Target: ACT domain-containing protein from Nitrososphaerota, sequence MYRDWSVSRAVRYLIGLEKGYKSALDGGYANLSALAKLLKPTLDALLGQDVKHSTIVTALKRVRGRFYGRRLATAQVIARSKLEAKTGLAKVILKRNRTSLRIARDLAIRVRGFFQLLDGITSITLICSQERLAEVRSEFPRPLIIGESESITALIIVSPSIIEKTHGVVSHILEWLANREINVEEVISCYKDTIILVATEDGGKAFDAINELITDCRRVVSRA
The starting binder, a 64-residue minibinder, had the sequence MARMTPEERRELAERLLRATEAALQEIFEEWRRNGETGEDLEENQAIFREAAEEPKAFIRRFFS

Predicted complex (target, then binder):
Amino acid sequence: MYRDWSVSRAVRYLIGLEKGYKSALDGGYANLSALAKLLKPTLDALLGQDVKHSTIVTALKRVRGRFYGRRLATAQVIARSKLEAKTGLAKVILKRNRTSLRIARDLAIRVRGFFQLLDGITSITLICSQERLAEVRSEFPRPLIIGESESITALIIVSPSIIEKTHGVVSHILEWLANREINVEEVISCYKDTIILVATEDGGKAFDAINELITDCRRVVSRA
Amino acid sequence: MARMTPEERRELAERLLRATEAALQEIFEEWRRNGETGEDLEENQAIFREAAEEPKAFIRRFFS
Repeated sequence: MYRDWSVSRAVRYLIGLEKGYKSALDGGYANLSALAKLLKPTLDALLGQDVKHSTIVTALKRVRGRFYGRRLATAQVIARSKLEAKTGLAKVILKRNRTSLRIARDLAIRVRGFFQLLDGITSITLICSQERLAEVRSEFPRPLIIGESESITALIIVSPSIIEKTHGVVSHILEWLANREINVEEVISCYKDTIILVATEDGGKAFDAINELITDCRRVVSRA
Repeated sequence: MARMTPEERRELAERLLRATEAALQEIFEEWRRNGETGEDLEENQAIFREAAEEPKAFIRRFFS
């Protein structure tokens, strides 16, 4: 089956399966030459032929170029993004029906300041300032209230509109936070806006992590 | 692949695993011959030990 494949296709397949090649791909020509040597036994067996080392290196250059192109596009969006934090937030979770949805929509129009309405399939989540929690909660019949929490911080990221056409920006931000063991309670992604909710005890760490990401992306873009 | 017995697939996999490890060691030897030493050499070795686990995992899954 794989004997029909080009060397380029076989290299893309092997590299695309796993993330472990990333550091080796980021190296210079010497690292690509070493990686070609490492992959050659597998490629020869997969393709049923004696694949030239130089052909493998050329294929790796193409894979690296595609990888860097995606990384650069993502970095360009993040580098131009603005970050701010809003502390002192609370969350109310409601069963979704006509009554809760109508009340939530009315609140979204009437409430000044930070207010987010997340209209899900089975539930509605409202996020507001903590000082408004009692007022917002009182609008709903008690049986519709699933739960609530306080002491939430929002990390608010406003990006260039090209984010809509750029693969993997939100997922990259979330992976960055996960690698730092920061628990994300909610993610709101709407057009240019990405809002990430964390417990306030993690707020400072999350803010610093995202600011570091923006700074790193600015460095990547300036070196391109 | 339809013509390869399970035993022949295991033998091929074993050969490929050994060849992959030999390639890794040859890479390390070449770096030493080129004068690489110290923490830079150790970092590159760690990077390529990690990278080598990928083709080994593929070989075990695909050819066994």
Structures and changes in binding alike were computed by modelling each variant with the target; nothing was measured.

The first design carried Ala23→Ile/Ile27→Arg, both in the binder's first helix. Ala23 made only marginal contact with target Lys37 and Leu38, while Ile27 lay against target Ala34 and Lys37. Ala23→Ile/Ile27→Arg against the target was predicted to be strongly unfavorable, and the starting binder remained the current lead. Neither new side chain could be placed with confidence at the interface. A likely contributor was charge: Arg27 would put a positive group where an apolar side chain had sat beside Lys37, itself positive. The separate effect of Ile23 could not be resolved.

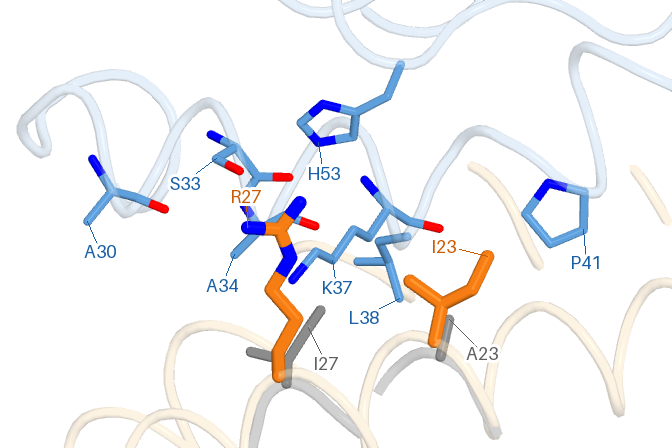
Close-up of Ala23→Ile/Ile27→Arg laid onto the earlier design's pose, with the old side chains gray, the new ones orange and target residues including Ala34, Lys37 and Leu38 blue. Dashes in these pictures mark polar contacts in a single prediction; the text follows the consensus of the predictions, so the two can differ.

The next design moved to the second helix with Ala52→Phe/Pro55→Trp. In the lead, Ala52 rested on target Leu38, and Pro55 on target Tyr21 and Leu39. The double mutation, applied to this binder, was predicted to yield a much looser binder of the target, and it was not kept. Phe52 held no lasting contact with the target. Trp55 stayed against Tyr21 and gained a hydrogen bond to Thr42, but nearby Glu54 lost its packing on Gly20 and Tyr21, and Phe58 its packing on Thr42. Two large aromatic rings probably demanded more room than this face offered, although the pair does not show which one did more harm.

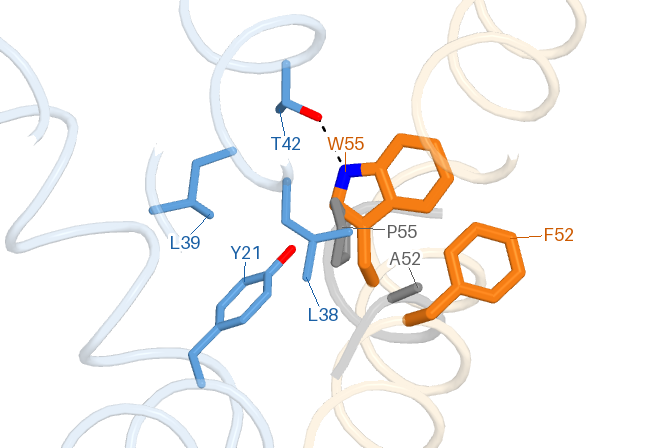
Close-up of Ala52→Phe/Pro55→Trp, with target residues Tyr21, Leu38, Leu39 and Thr42.

Met1→His changed the binder's first residue, in a loop where Met1 had no stable contact with the target. Once Met1→His was introduced, the modelled interaction between binder and target weakened, and the lead stood. His1 found no stable contact either. The recorded change lay elsewhere: the Glu54 side chain lost its hydrogen bond to the backbone of target Gly20, along with its packing on that residue. How a change at residue 1 would bring this about is not evident from the contacts.

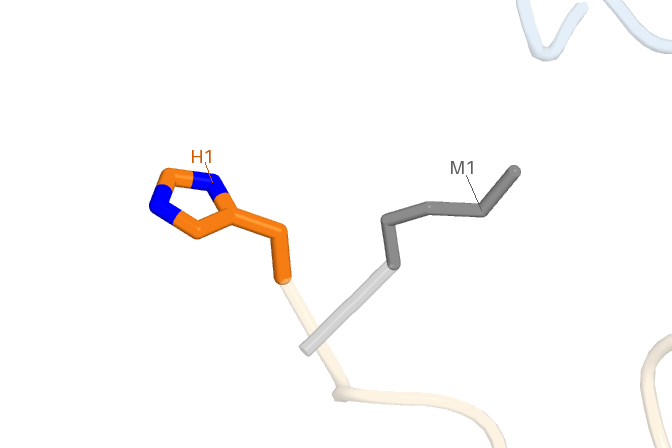
Close-up of Met1→His, with the old binder laid onto the new pose; no target residue is close enough to be drawn.

Ala51→Asn/Phe62→Met altered two positions in the second helix. Ala51 lightly touched target Gly20, Tyr21, Ala24 and Leu38, whereas Phe62 packed against target Tyr2 and Leu46. Ala51→Asn/Phe62→Met against the target was predicted to be strongly unfavorable, so the lead was unchanged. Asn51 kept only slight contact with Ala24 and Leu38, and Met62 kept Tyr2 but lost Leu46. Binder Ile47 and Glu54 also gave up contacts nearby. Loss of an aromatic ring at 62 and a polar group at 51 were both plausible causes, and the design does not separate them.

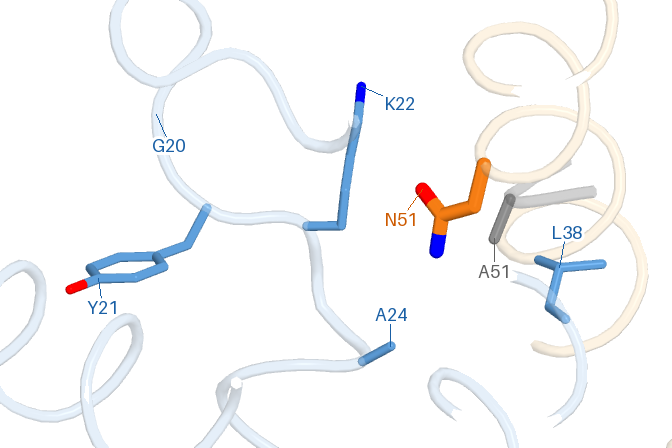
Close-up of Ala51→Asn from the double mutant, with target residues including Gly20, Tyr21, Ala24 and Leu38.

Glu30→Asp tested a shorter acid in the first helix, where Glu30 formed a salt bridge with target Lys37. The mutation, applied to this binder, was predicted to yield a looser binder of the target, and Glu30 was retained. Asp30 still paired with Lys37, so the contact list alone does not explain the loss. The shorter side chain may have held the pairing less comfortably.

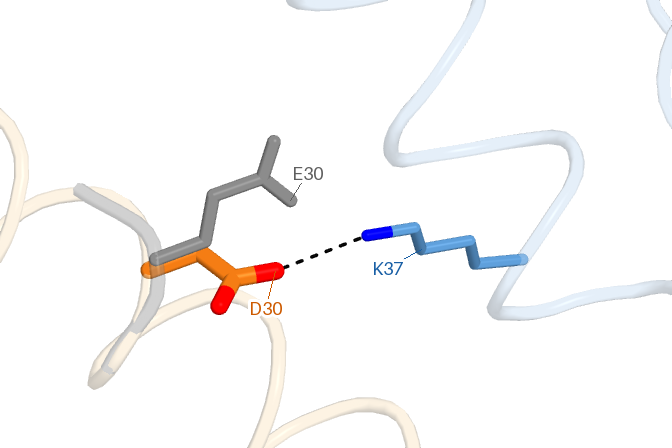
Close-up of Glu30→Asp, with target residue Lys37.

Ala19→Gly removed a methyl group from the first helix, where Ala19 packed on target Pro41. Once it was introduced, the interaction was predicted to weaken, and the lead again stood. Gly19 only grazed Pro41. The lost apolar contact probably mattered, and glycine also tends to make a helix more flexible.

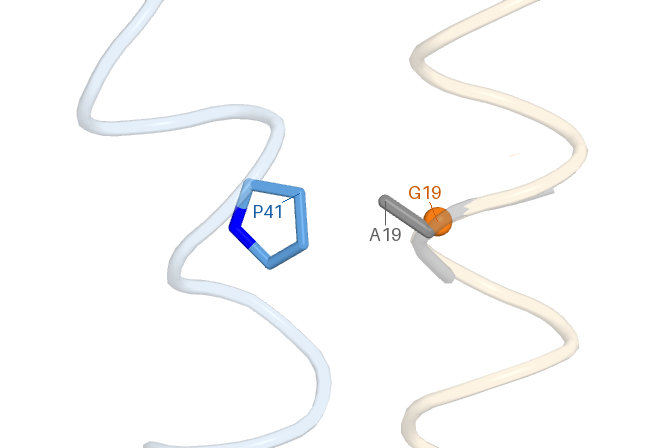
Close-up of Ala19→Gly, with target residue Pro41.

Phe63→Leu lay near the end of the second helix, where Phe63 rested against target Ala45. Phe63→Leu against the target was predicted to be strongly unfavorable, and it was not carried forward. Leu63 made no lasting contact, and neighboring Phe62 lost its packing on Leu46. New contacts from Ala51 to Tyr21 and from Phe58 to Leu46 did not offset this in the prediction. The smaller, non-aromatic side chain probably covered the apolar surface less well.

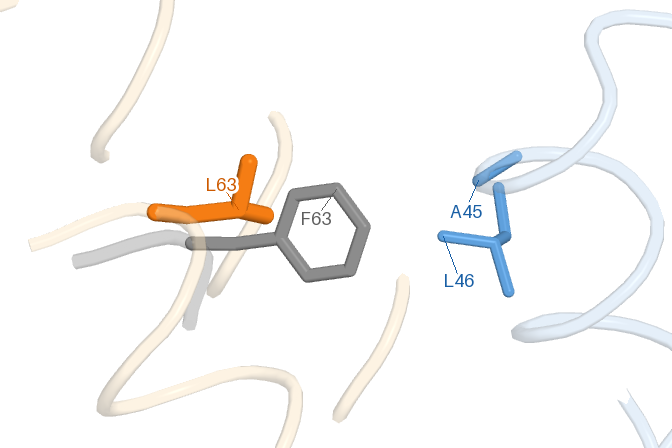
Close-up of Phe63→Leu, with target residues Ala45 and Leu46.

Phe63→Tyr kept the ring at the same position and added a hydroxyl, again replacing the Phe63 that packed on Ala45. Applied to this binder, it was predicted to yield a much looser binder of the target, so Phe63 stayed. Tyr63 had only faint contact with Ala45 and Leu46. The added polar group may have suited this apolar patch poorly.

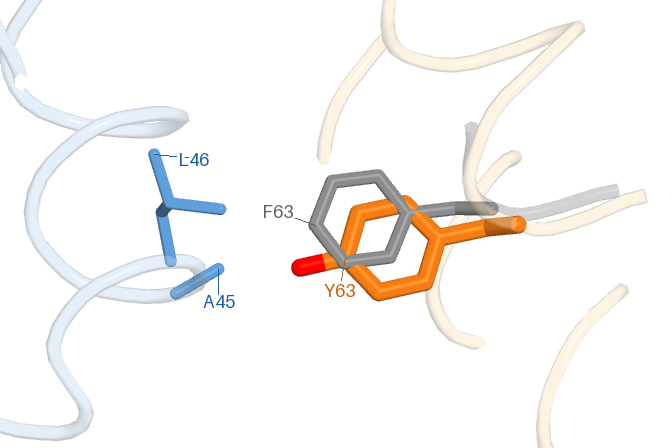
Close-up of Phe63→Tyr in the starting binder, with target residues Ala45 and Leu46.

Pro55→Thr returned to the second-helix position that lay against target Tyr21 and Leu39. Once Pro55→Thr was introduced, the predicted interaction between binder and target strengthened greatly, and this design became the current lead. Thr55 kept its packing on Leu39 and formed two kinds of hydrogen bond to Tyr21, one through its own backbone and one through its side chain. Ala23 now packed on Leu38, Glu50 on Gly20 and Ala51 on Tyr21, although Glu54 lost its hydrogen bond to the Gly20 backbone. The likely advantage was a small side chain that could meet a polar group and an apolar one at once.

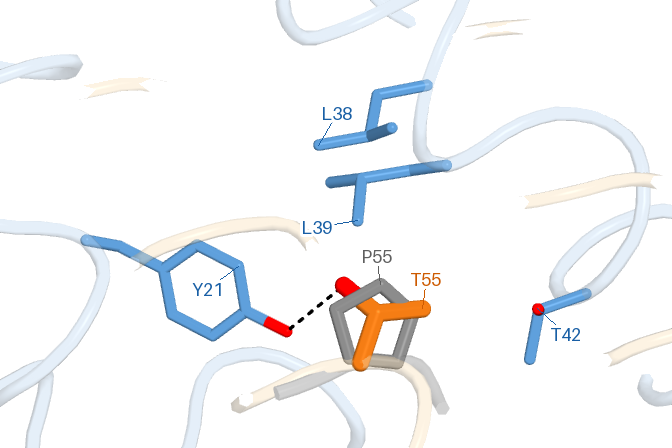
Close-up of Pro55→Thr, with target residues Tyr21, Leu38, Leu39 and Thr42.

With Thr55 in place, Phe58→Leu was tried one helical turn further along. Phe58 sat among target Tyr13, Leu14, Thr42 and Leu46. Phe58→Leu against the target was predicted to be unfavorable, and the Thr55 design remained the lead. Leu58 contacted Leu17, Glu18 and Tyr21 instead, while Thr55 lost Leu39 and Phe62 lost Tyr2. Leucine, smaller and without a ring, probably could not fill the space that phenylalanine had occupied.

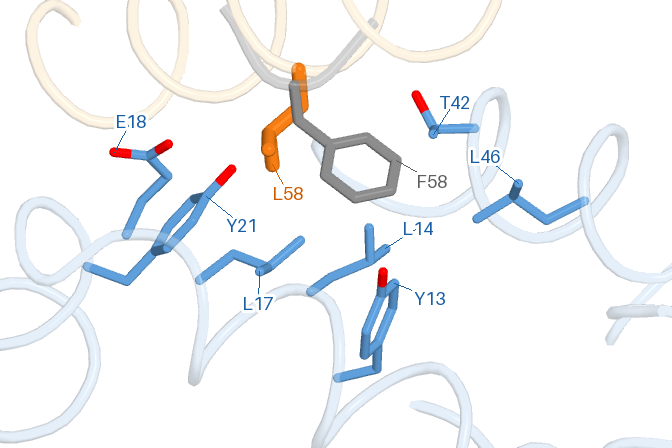
Close-up of Phe58→Leu, with target residues including Tyr13, Leu14, Leu17, Tyr21, Thr42 and Leu46.

Glu54→Ala removed a negative charge from the second helix, where Glu54 packed on target Gly20 and Tyr21. The mutation, applied to this binder, was predicted to yield a binder of the target equivalent to the current lead, which was kept. Ala54 touched Glu18, Gly20 and Tyr21. The carboxylate apparently contributed little here, perhaps because target Glu18, also negative, was close by.

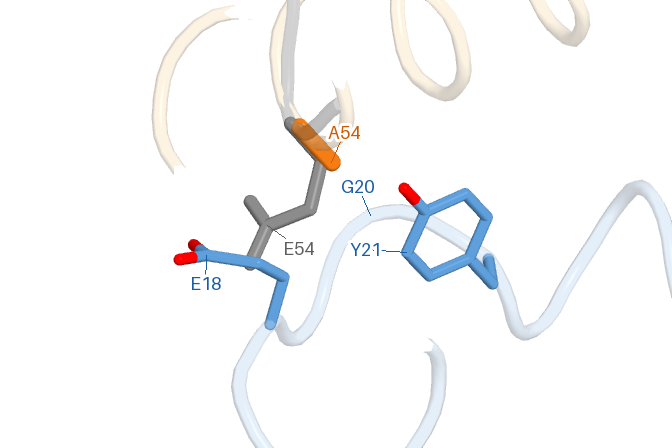
Close-up of Glu54→Ala, with target residues Glu18, Gly20 and Tyr21.

Glu50→Asp shortened another acid in the same helix, one that rested on target Gly20. Once it was introduced, the predicted interaction persisted essentially unaltered, and the lead was kept. Asp50 made only slight contact with Gly20, but Ala51 gained a backbone-to-backbone hydrogen bond with that same residue, which may have compensated.

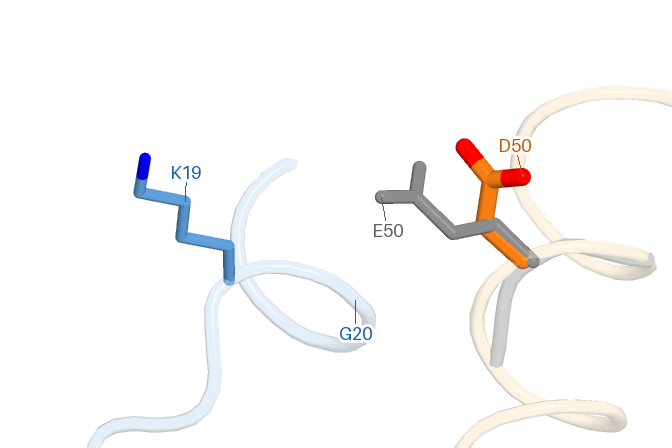
Close-up of Glu50→Asp, with target residues Lys19 and Gly20.

Ile27→Ser/Glu54→His changed one residue in each helix. Ile27 packed on target Ala34 and Leu38, and Glu54 on Gly20 and Tyr21. Ile27→Ser/Glu54→His against the target was predicted to have no appreciable effect, and the lead did not change. Ser27 barely reached Ala34, while His54 retained both of its predecessor's contacts. Thr20 gained packing on Leu38 as Ala23 lost it. The pair was tolerated together, but offsetting individual effects cannot be excluded.

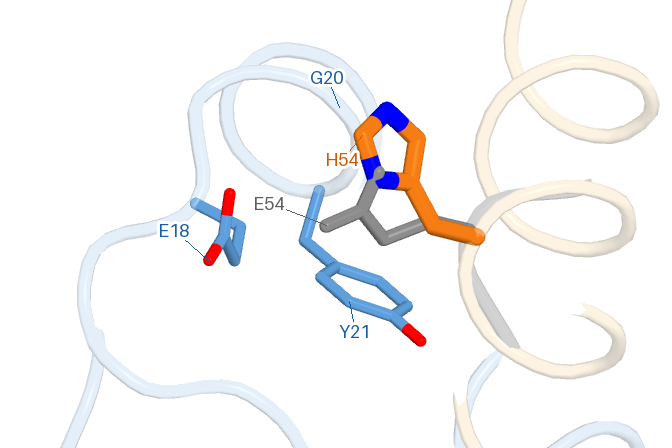
Close-up of Glu54→His from the double mutant, with target residues Glu18, Gly20 and Tyr21.

Ile27→Phe/Phe62→Trp enlarged a side chain in each helix. Ile27 again started against Ala34 and Leu38, and Phe62 against Tyr2, Tyr13 and Leu46. The double mutation, applied to this binder, was predicted to yield a much looser binder of the target, and it was dropped. Yet Phe27 kept its contacts and added Lys37, Trp62 kept all of its own, and Ala51 gained a backbone hydrogen bond with Gly20. The contacts therefore do not explain the result; excess bulk is a possible cause, at either position.

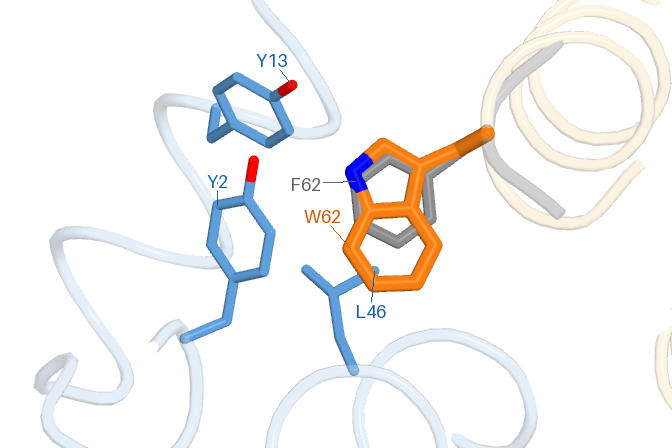
Close-up of Phe62→Trp from the double mutant, with target residues Tyr2, Tyr13 and Leu46.

Thr20→Arg placed a long, charged side chain in the first helix, where Thr20 lightly touched target Leu38 and Thr42. Once it was introduced, the predicted interaction weakened greatly, and Thr20 was retained. Arg20 could not be placed reliably against the target. Its size and charge were probably poorly suited to a closely packed position beside Leu38.

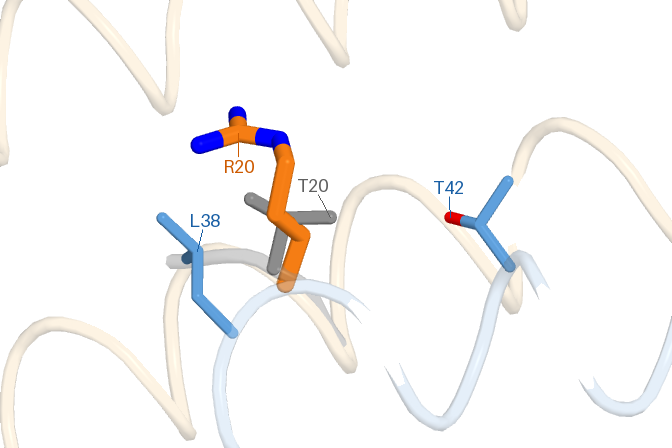
Close-up of Thr20→Arg, with target residues Leu38 and Thr42.

Met1→His/Phe48→Met paired the earlier loop mutation with a change in the second helix. Met1 still lacked a stable target contact, while Phe48 packed on target Ala24, Asn31, Ala34 and Leu35. Met1→His/Phe48→Met against the target was predicted to be favorable, and the design, with Thr55 retained, became the current lead. Met48 gave up Ala24 but gained Leu38, and Thr20 also came to rest on Leu38. His1 only brushed target Met1. The flexible, apolar methionine may have fitted this surface better than the rigid ring, though the two mutations were not separated in this background.

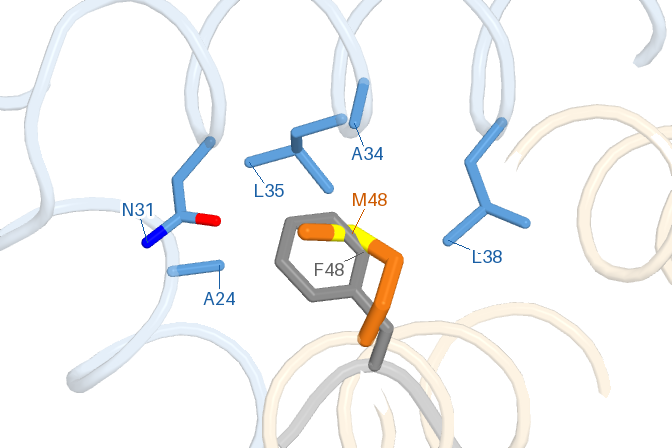
Close-up of Phe48→Met from the double mutant, with target residues Ala24, Asn31, Ala34, Leu35 and Leu38.

Phe63→Tyr was then repeated in the new lead, where Phe63 had only marginal contact with target Leu46. The mutation, applied to this binder, was predicted to yield a binder equivalent to the current lead, and Phe63 was kept. Tyr63 lightly touched Ala45 and Leu46. With less packing at stake than in the starting binder, the added hydroxyl probably had less to disrupt.

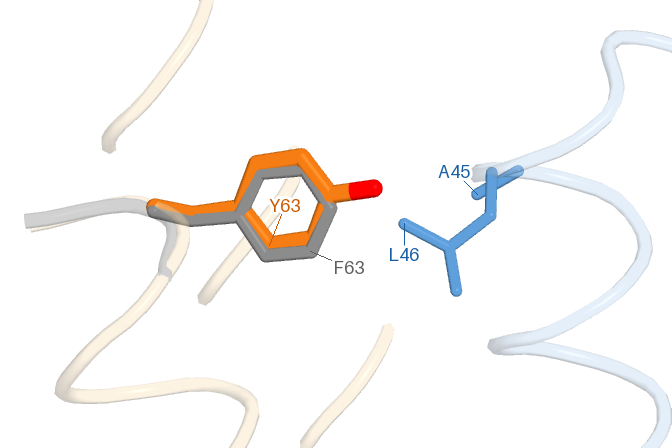
Close-up of Phe63→Tyr in the later lead, with target residues Ala45 and Leu46.

The best design overall therefore combined Met1→His, Phe48→Met and Pro55→Thr, and was predicted to bind far better than the starting binder. Its sequence was HARMTPEERRELAERLLRATEAALQEIFEEWRRNGETGEDLEENQAIMREAAEETKAFIRRFFS

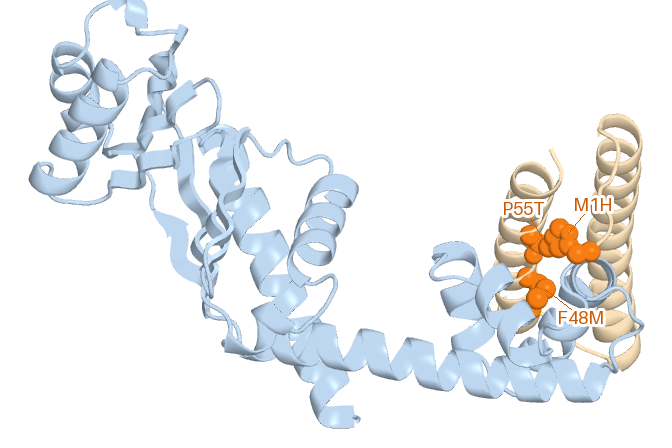
The whole final complex, with the target pale blue, the binder pale orange and the side chains that differ from the start shown as orange spheres.

The predictions favored a largely apolar binder surface with a few well-placed polar contacts. In the first helix, Leu16 and Ala19 covered target Pro41, and Leu24 covered Leu38; trimming Ala19 to glycine was unfavorable. Position 20 called for something small, since arginine was strongly disfavored. Glu30 was preferred to aspartate opposite Lys37, even though both formed the salt bridge. Position 27 accepted serine alongside His54, but its arginine and phenylalanine variants failed in company with other mutations, so the blame there remains shared.

In the second helix, position 55 favored threonine, which combined hydrogen bonding to Tyr21 with packing on Leu39. Position 58 favored phenylalanine over leucine among Tyr13, Leu14, Thr42 and Leu46. Phenylalanine also remained the choice at 62, although methionine and tryptophan were tested there only in pairs. Methionine at 48 was promising but was never isolated from His1. Position 63 depended on context: tyrosine was harmful in the starting binder and neutral later. Positions 50 and 54 were more permissive. What the predictions advised against was long charged side chains on the packed face of the first helix, loss of apolar contact around Pro41 and Ala45, and added bulk without evidence of room for it.